# Side-chain choices in a nanobody against a DUF1330 protein

Our target is a DUF1330 domain-containing protein from Alphaproteobacteria.

Target sequence: MAAYVVVVTGAISDPTLMNQYKEQARELLAEQGVSFMAGPVVAEILEGSPPNGAVIIRFETLKQAQDWYRSDEYQKLAPMRLAASSSTAFILEGP

Starting nanobody, numbered sequentially along the chain: ELQLVESGGGLVQAGGSLTVSCAASGFTSNIIFMGWSRQAPGKERELVAAIMSDGDLIYADTVKGRFTISRDNAKNTLYLQMNSLKPEDTAMYYCAAIQMRNIGGQFRLTKYWGQGTQVTVSG

Every structure and outcome we look at is computed, and none is measured.

## Trial 1: Met100Gln

Computationally, the binder carrying Met100Gln binds far more favorably than the starting design. Methionine at this CDR3 position has no lasting contact with the target, whereas glutamine hydrogen bonds to the target's Gln75. Both amides can donate and accept hydrogen bonds, and their pairing probably explains the gain. This variant becomes our parent sequence, the best design so far and the basis for the next mutation.

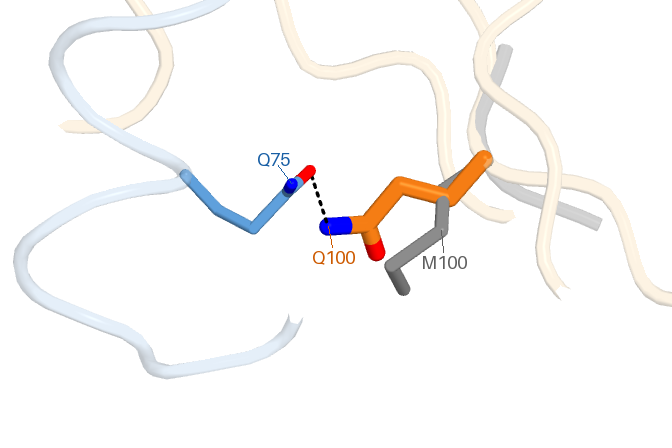
Met100Gln beside target Gln75, with the old side chain in gray, the new one in orange and the target in blue. Here and below, any dashes link polar atoms that lie close in one sampled model; a bond that most other predictions lack is treated as absent in the text.

## Trial 2: Arg108Gly

If we make Arg108Gly, also in CDR3, the nanobody is predicted to bind less strongly. Neither residue holds a contact with the target, and the backbone of binder Gly105 even gains a hydrogen bond to target Arg70. So the contacts don't explain the loss, though glycine may loosen the loop. We keep arginine.

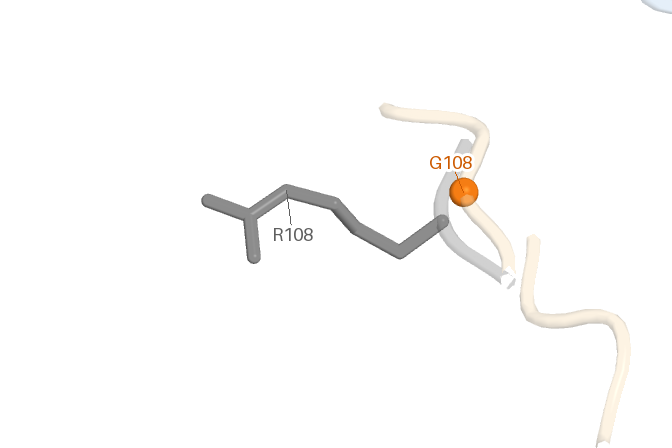
Arg108Gly, with no target residue near enough to draw.

## Trial 3: Ile98Asn

Once Ile98Asn is in the sequence, predicted affinity is far lower. In the parent sequence, this CDR3 isoleucine rests against Pro79 and Leu82, two nonpolar residues on a target helix. The variant cannot be placed reliably on the target, so we can only infer that a polar amide suits this patch poorly. Isoleucine stays.

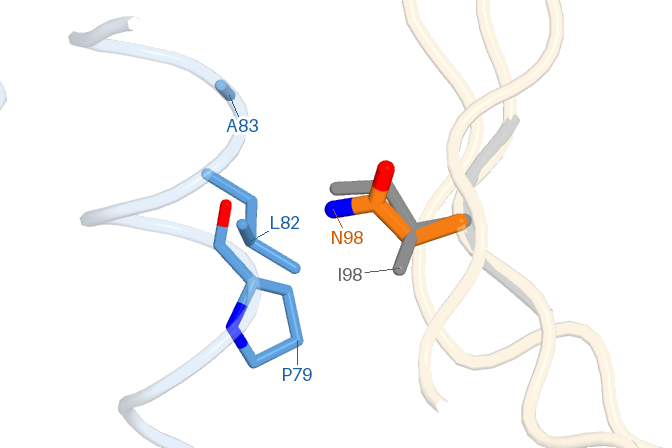
Ile98Asn laid onto the parent's pose, with target Pro79, Leu82 and Ala83.

## Trial 4: Met52Trp

Now, when it comes to Met52Trp in CDR2, modelled binding gets better. Methionine lies against the target's Met80. Tryptophan keeps that contact, packs against target Lys76 and hydrogen bonds to its backbone, while binder Asp56 also settles against that lysine. The indole ring offers both a broad face and an NH donor, which plausibly accounts for the improvement. We carry Trp52 forward.

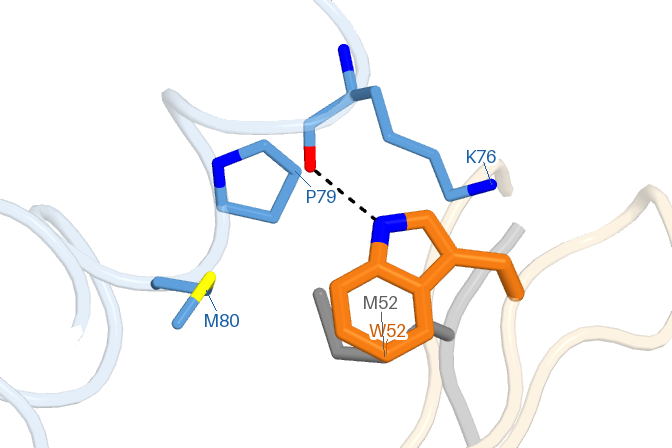
Met52Trp with target Lys76, Pro79 and Met80.

## Trial 5: Leu109Tyr

Where does Leu109Tyr leave us? Computed affinity is greatly diminished. This CDR3 leucine sits against target Gln75 and Leu82. Tyrosine keeps the Leu82 contact and trades the Gln75 packing for a hydrogen bond. New contacts appear elsewhere, but binder Phe107 comes away from target Tyr69, suggesting that the larger ring disturbs the local fit. We keep leucine.

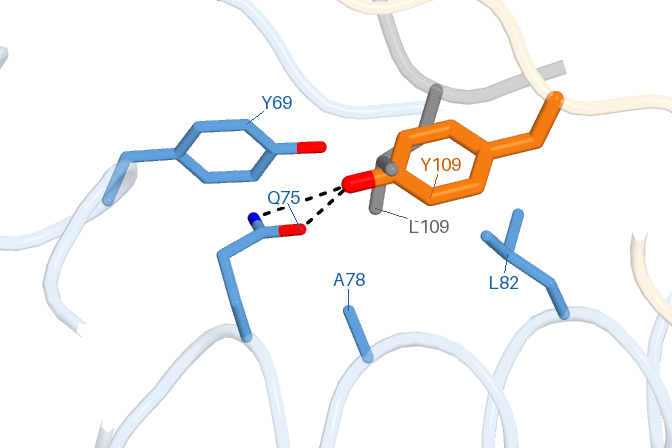
Leu109Tyr among target Tyr69, Gln75, Ala78 and Leu82.

## Trial 6: Asp54Gln

Computationally, the binder carrying Asp54Gln compares unfavorably with the parent sequence. The CDR2 aspartate forms a salt bridge with target Lys76. Neutral glutamine finds no stable partner, and binder Asp56 stops packing against the lysine too. A looser hold on Lys76 is the likely cost, and aspartate stays.

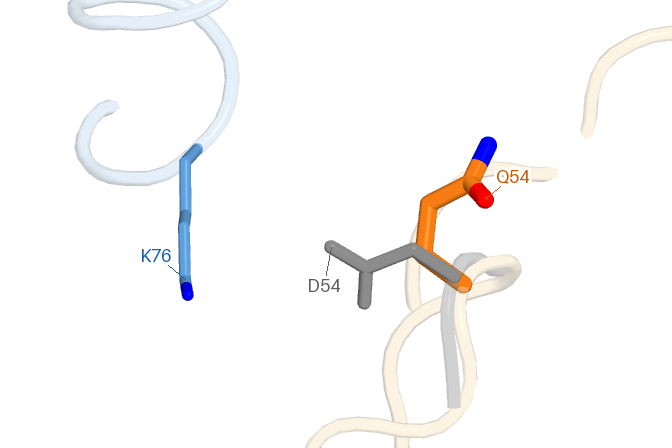
Asp54Gln beside target Lys76.

## Trial 7: Leu109Gln

If we introduce Leu109Gln, the nanobody is expected to bind less strongly. Glutamine touches target Leu82, as leucine does, and hydrogen bonds to target Tyr69 and Gln75. Meanwhile, binder Ile32 and Asp56 lose their packing against target Pro79 and Lys76, respectively. Perhaps the new bonds don't repay that loss and the cost of stripping water from an amide. Leucine remains.

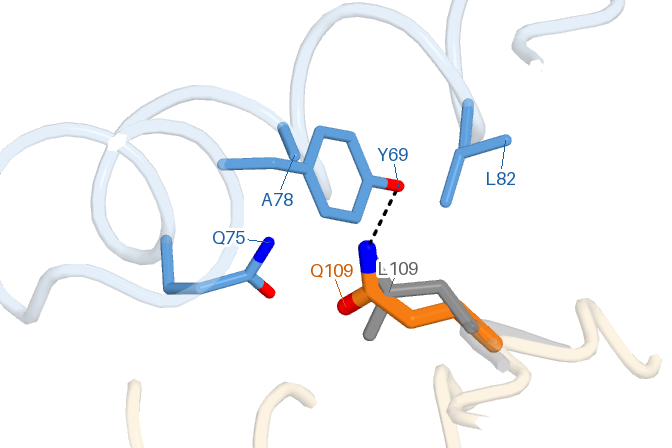
Leu109Gln with target Tyr69, Gln75, Ala78 and Leu82.

## Trial 8: Ile98Leu

Once Ile98Leu is in place, predicted affinity is lower. Both isomers contact target Pro79 and Leu82, but look further out. Binder Ile32 leaves Pro79, the backbone of binder Leu47 loses its hydrogen bond to target Asp14, and binder Lys111 loses one to the backbone of target Ser85. Moving the side chain's branch point may shift how the nanobody sits. We keep isoleucine.

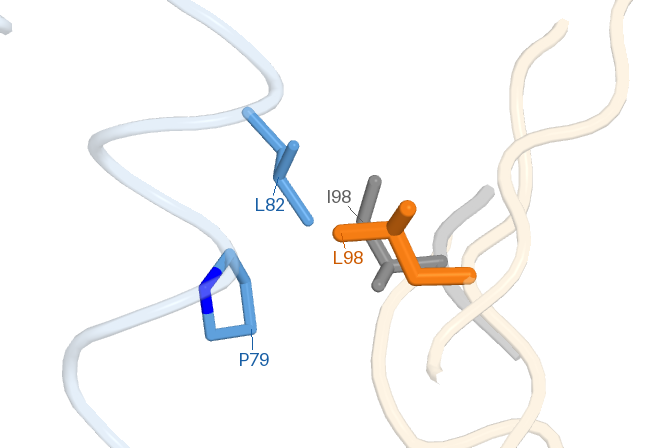
Ile98Leu against target Pro79 and Leu82.

## Trial 9: Phe33Ala

When it comes to Phe33Ala in CDR1, modelled binding gets worse. Phenylalanine spans the target's Pro79 and Ala83, about a helical turn apart, while alanine reaches only Pro79. A methyl group presumably covers too little of this nonpolar surface, so phenylalanine stays.

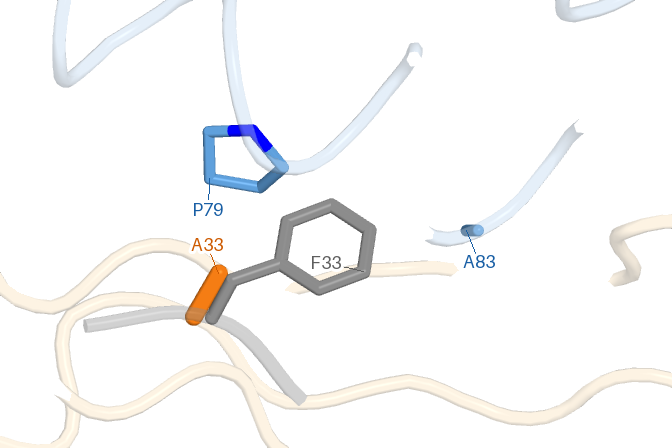
Phe33Ala with target Pro79 and Ala83.

## Trial 10: Gln100Leu

The verdict on Gln100Leu is diminished predicted affinity. Leucine's side chain cannot make glutamine's hydrogen bond to target Gln75 and, like the original methionine, has no persistent contact. That supports the idea that this position needs a polar partner for Gln75. We keep glutamine.

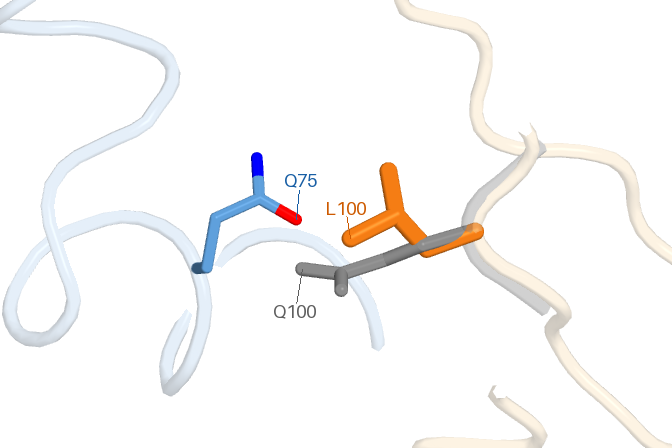
Gln100Leu beside target Gln75.

## Trial 11: Leu109Trp

Computationally, the binder carrying Leu109Trp binds far less favorably than the parent sequence. Tryptophan keeps leucine's contacts with target Gln75 and Leu82, adds Tyr69, Ala78 and Pro79, and hydrogen bonds to Tyr69. Those contacts alone don't explain the drop. Together with the tyrosine result, it suggests there is too little room for a bulky ring. Leucine stays.

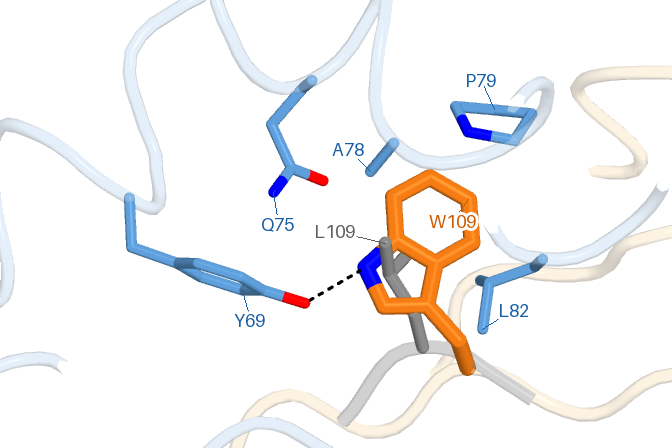
Leu109Trp among target Tyr69, Gln75, Ala78, Pro79 and Leu82.

## Trial 12: Asp54Glu

If we make Asp54Glu, this parent sequence is predicted to bind much less strongly. Glutamate keeps the charge but is one carbon longer, and it only grazes target Lys76 where aspartate forms a salt bridge. Binder Asp56 also loses its packing against that lysine. The combined loss may be what matters. We keep aspartate.

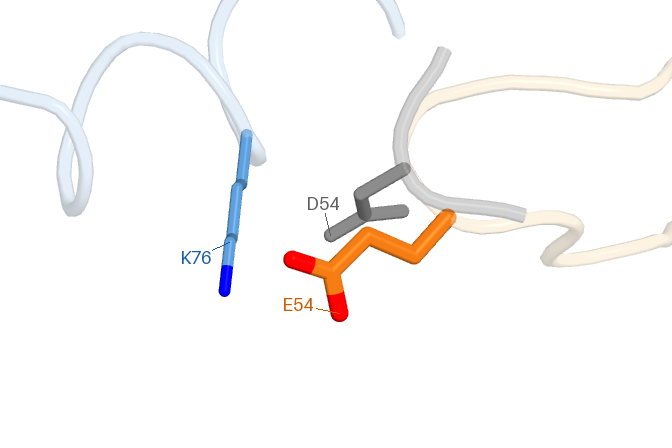
Asp54Glu beside target Lys76.

## Trial 13: Ile58Leu

Once Ile58Leu is in CDR2, predicted affinity is higher. Isoleucine only brushes target Leu17, and leucine brushes Leu17 and Gln20, so the local contacts explain little. Elsewhere, binder Arg45 gains packing against target Ser13, and binder Trp113 meets target Ala83 as binder Phe33 leaves it. A small resettling of the nanobody may be responsible. Leu58 joins the parent sequence.

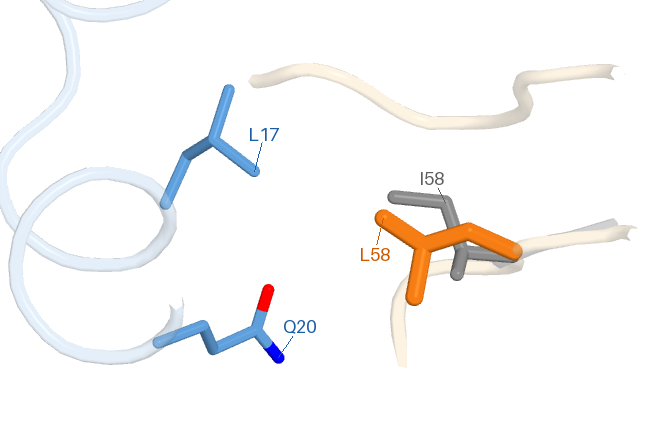
Ile58Leu with target Leu17 and Gln20.

## Trial 14: Leu58Met

Now, with Leu58Met, modelled binding stays about where it is. In place of leucine's glancing contacts with target Leu17 and Gln20, the flexible methionine leans against target Met80. Either nonpolar side chain seems acceptable, and we stay with leucine.

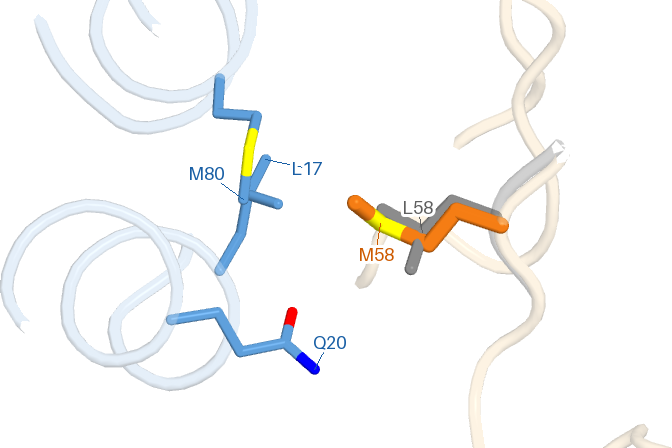
Leu58Met with target Leu17, Gln20 and Met80.

## Trial 15: Ile32Gln

And the status of Ile32Gln? Predicted affinity is roughly retained. This CDR1 isoleucine rests on target Pro79, whereas glutamine makes no lasting contact, and binder Gln100 loses its hydrogen bond to target Gln75. The contacts don't tell us why these losses are tolerated. The parent sequence stands.

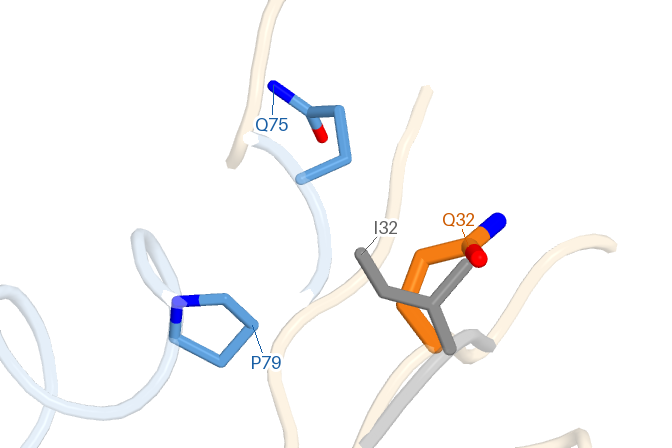
Ile32Gln with target Gln75 and Pro79.

## Trial 16: Asp54Glu

Computationally, the binder carrying Asp54Glu, now alongside Leu58, binds comparably to the parent sequence. The salt bridge to target Lys76 again fades to a light touch, but this time binder Asp56 loses no packing. That may be why the result differs from trial 12, and it reminds us that a mutation's effect depends on its background. Aspartate stays.

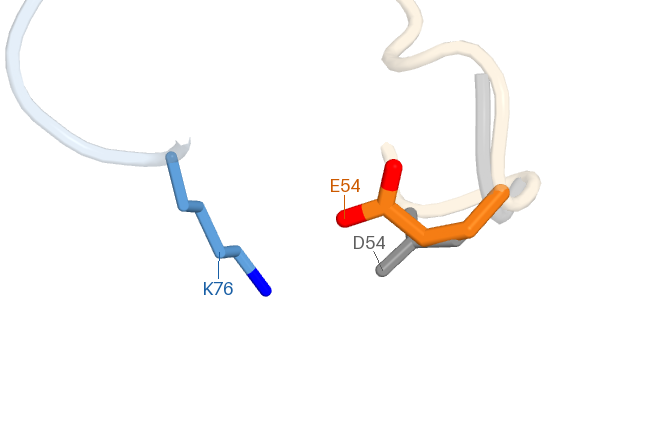
Asp54Glu near target Lys76.

## Trial 17: Lys111Asn

If we make Lys111Asn in CDR3, the nanobody is expected to bind about as strongly. Lysine hydrogen bonds to the target backbone at Leu82 and Ser85, and packs against Leu82. Asparagine keeps both Leu82 interactions, which appears to be enough even without a charge. We retain lysine.

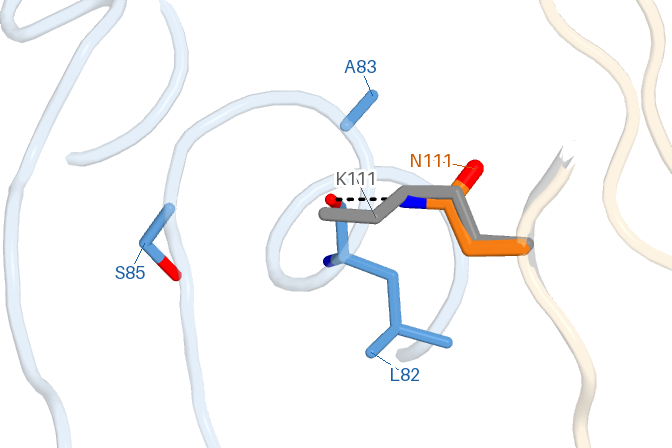
Lys111Asn with target Leu82, Ala83 and Ser85.

## Trial 18: Asn30Gly

Once Asn30Gly is in CDR1, predicted affinity is essentially unchanged. Neither residue stays in contact with the target, so there is probably little to lose by removing the side chain. The parent sequence stands.

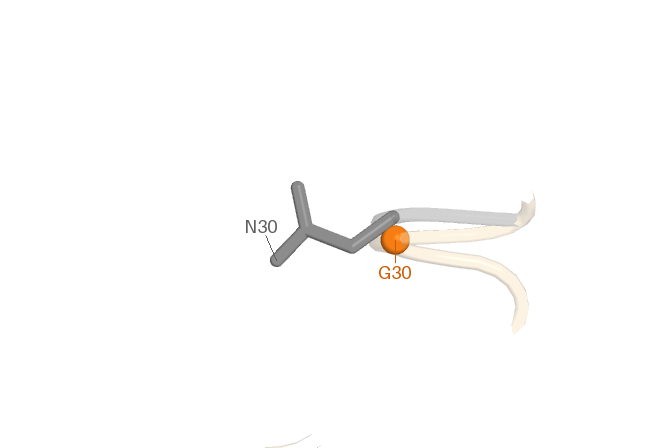
Asn30Gly, with no target residue near enough to draw.

## What the predictions favor

Our best design overall comes from trial 13 and carries Met100Gln, Met52Trp and Ile58Leu. It is predicted to bind far better than the start, with a confidently modelled interface.

Final sequence: ELQLVESGGGLVQAGGSLTVSCAASGFTSNIIFMGWSRQAPGKERELVAAIWSDGDLLYADTVKGRFTISRDNAKNTLYLQMNSLKPEDTAMYYCAAIQQRNIGGQFRLTKYWGQGTQVTVSG

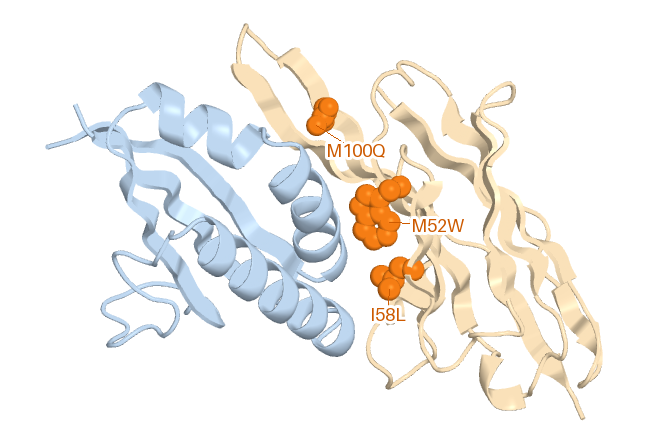
The final complex, with the target in pale blue, the binder in pale orange and the side chains that differ from the start as orange spheres.

So what does this target want? First, the predictions favor well-fitted nonpolar side chains on its helical surface. Binder Ile98 and Phe33 cover target Pro79, binder Ile98 and Leu109 cover Leu82, and binder Phe107, which no trial changes, lies across Tyr69, Arg70 and Gln75.

Second, they favor specific partners around that patch: glutamine at binder position 100 for target Gln75, tryptophan at 52 for target Lys76 and Met80, and aspartate at 54, which joins binder Asp56 in pairing with that lysine. Leucine or methionine suits position 58, while framework residues Glu44, Arg45 and Leu47 meet the target between Ser13 and Leu17. Binder positions 30, 32 and 111 each tolerate the one mutation tried.

Finally, the predictions argue against aromatic rings or glutamine at binder position 109, asparagine or even leucine at 98, alanine at 33, glycine at 108 and nonpolar replacements at 100. At 54, they disfavor glutamine and tolerate glutamate in only one of two backgrounds. An added contact or hydrogen bond seems to help only when the surrounding fit survives.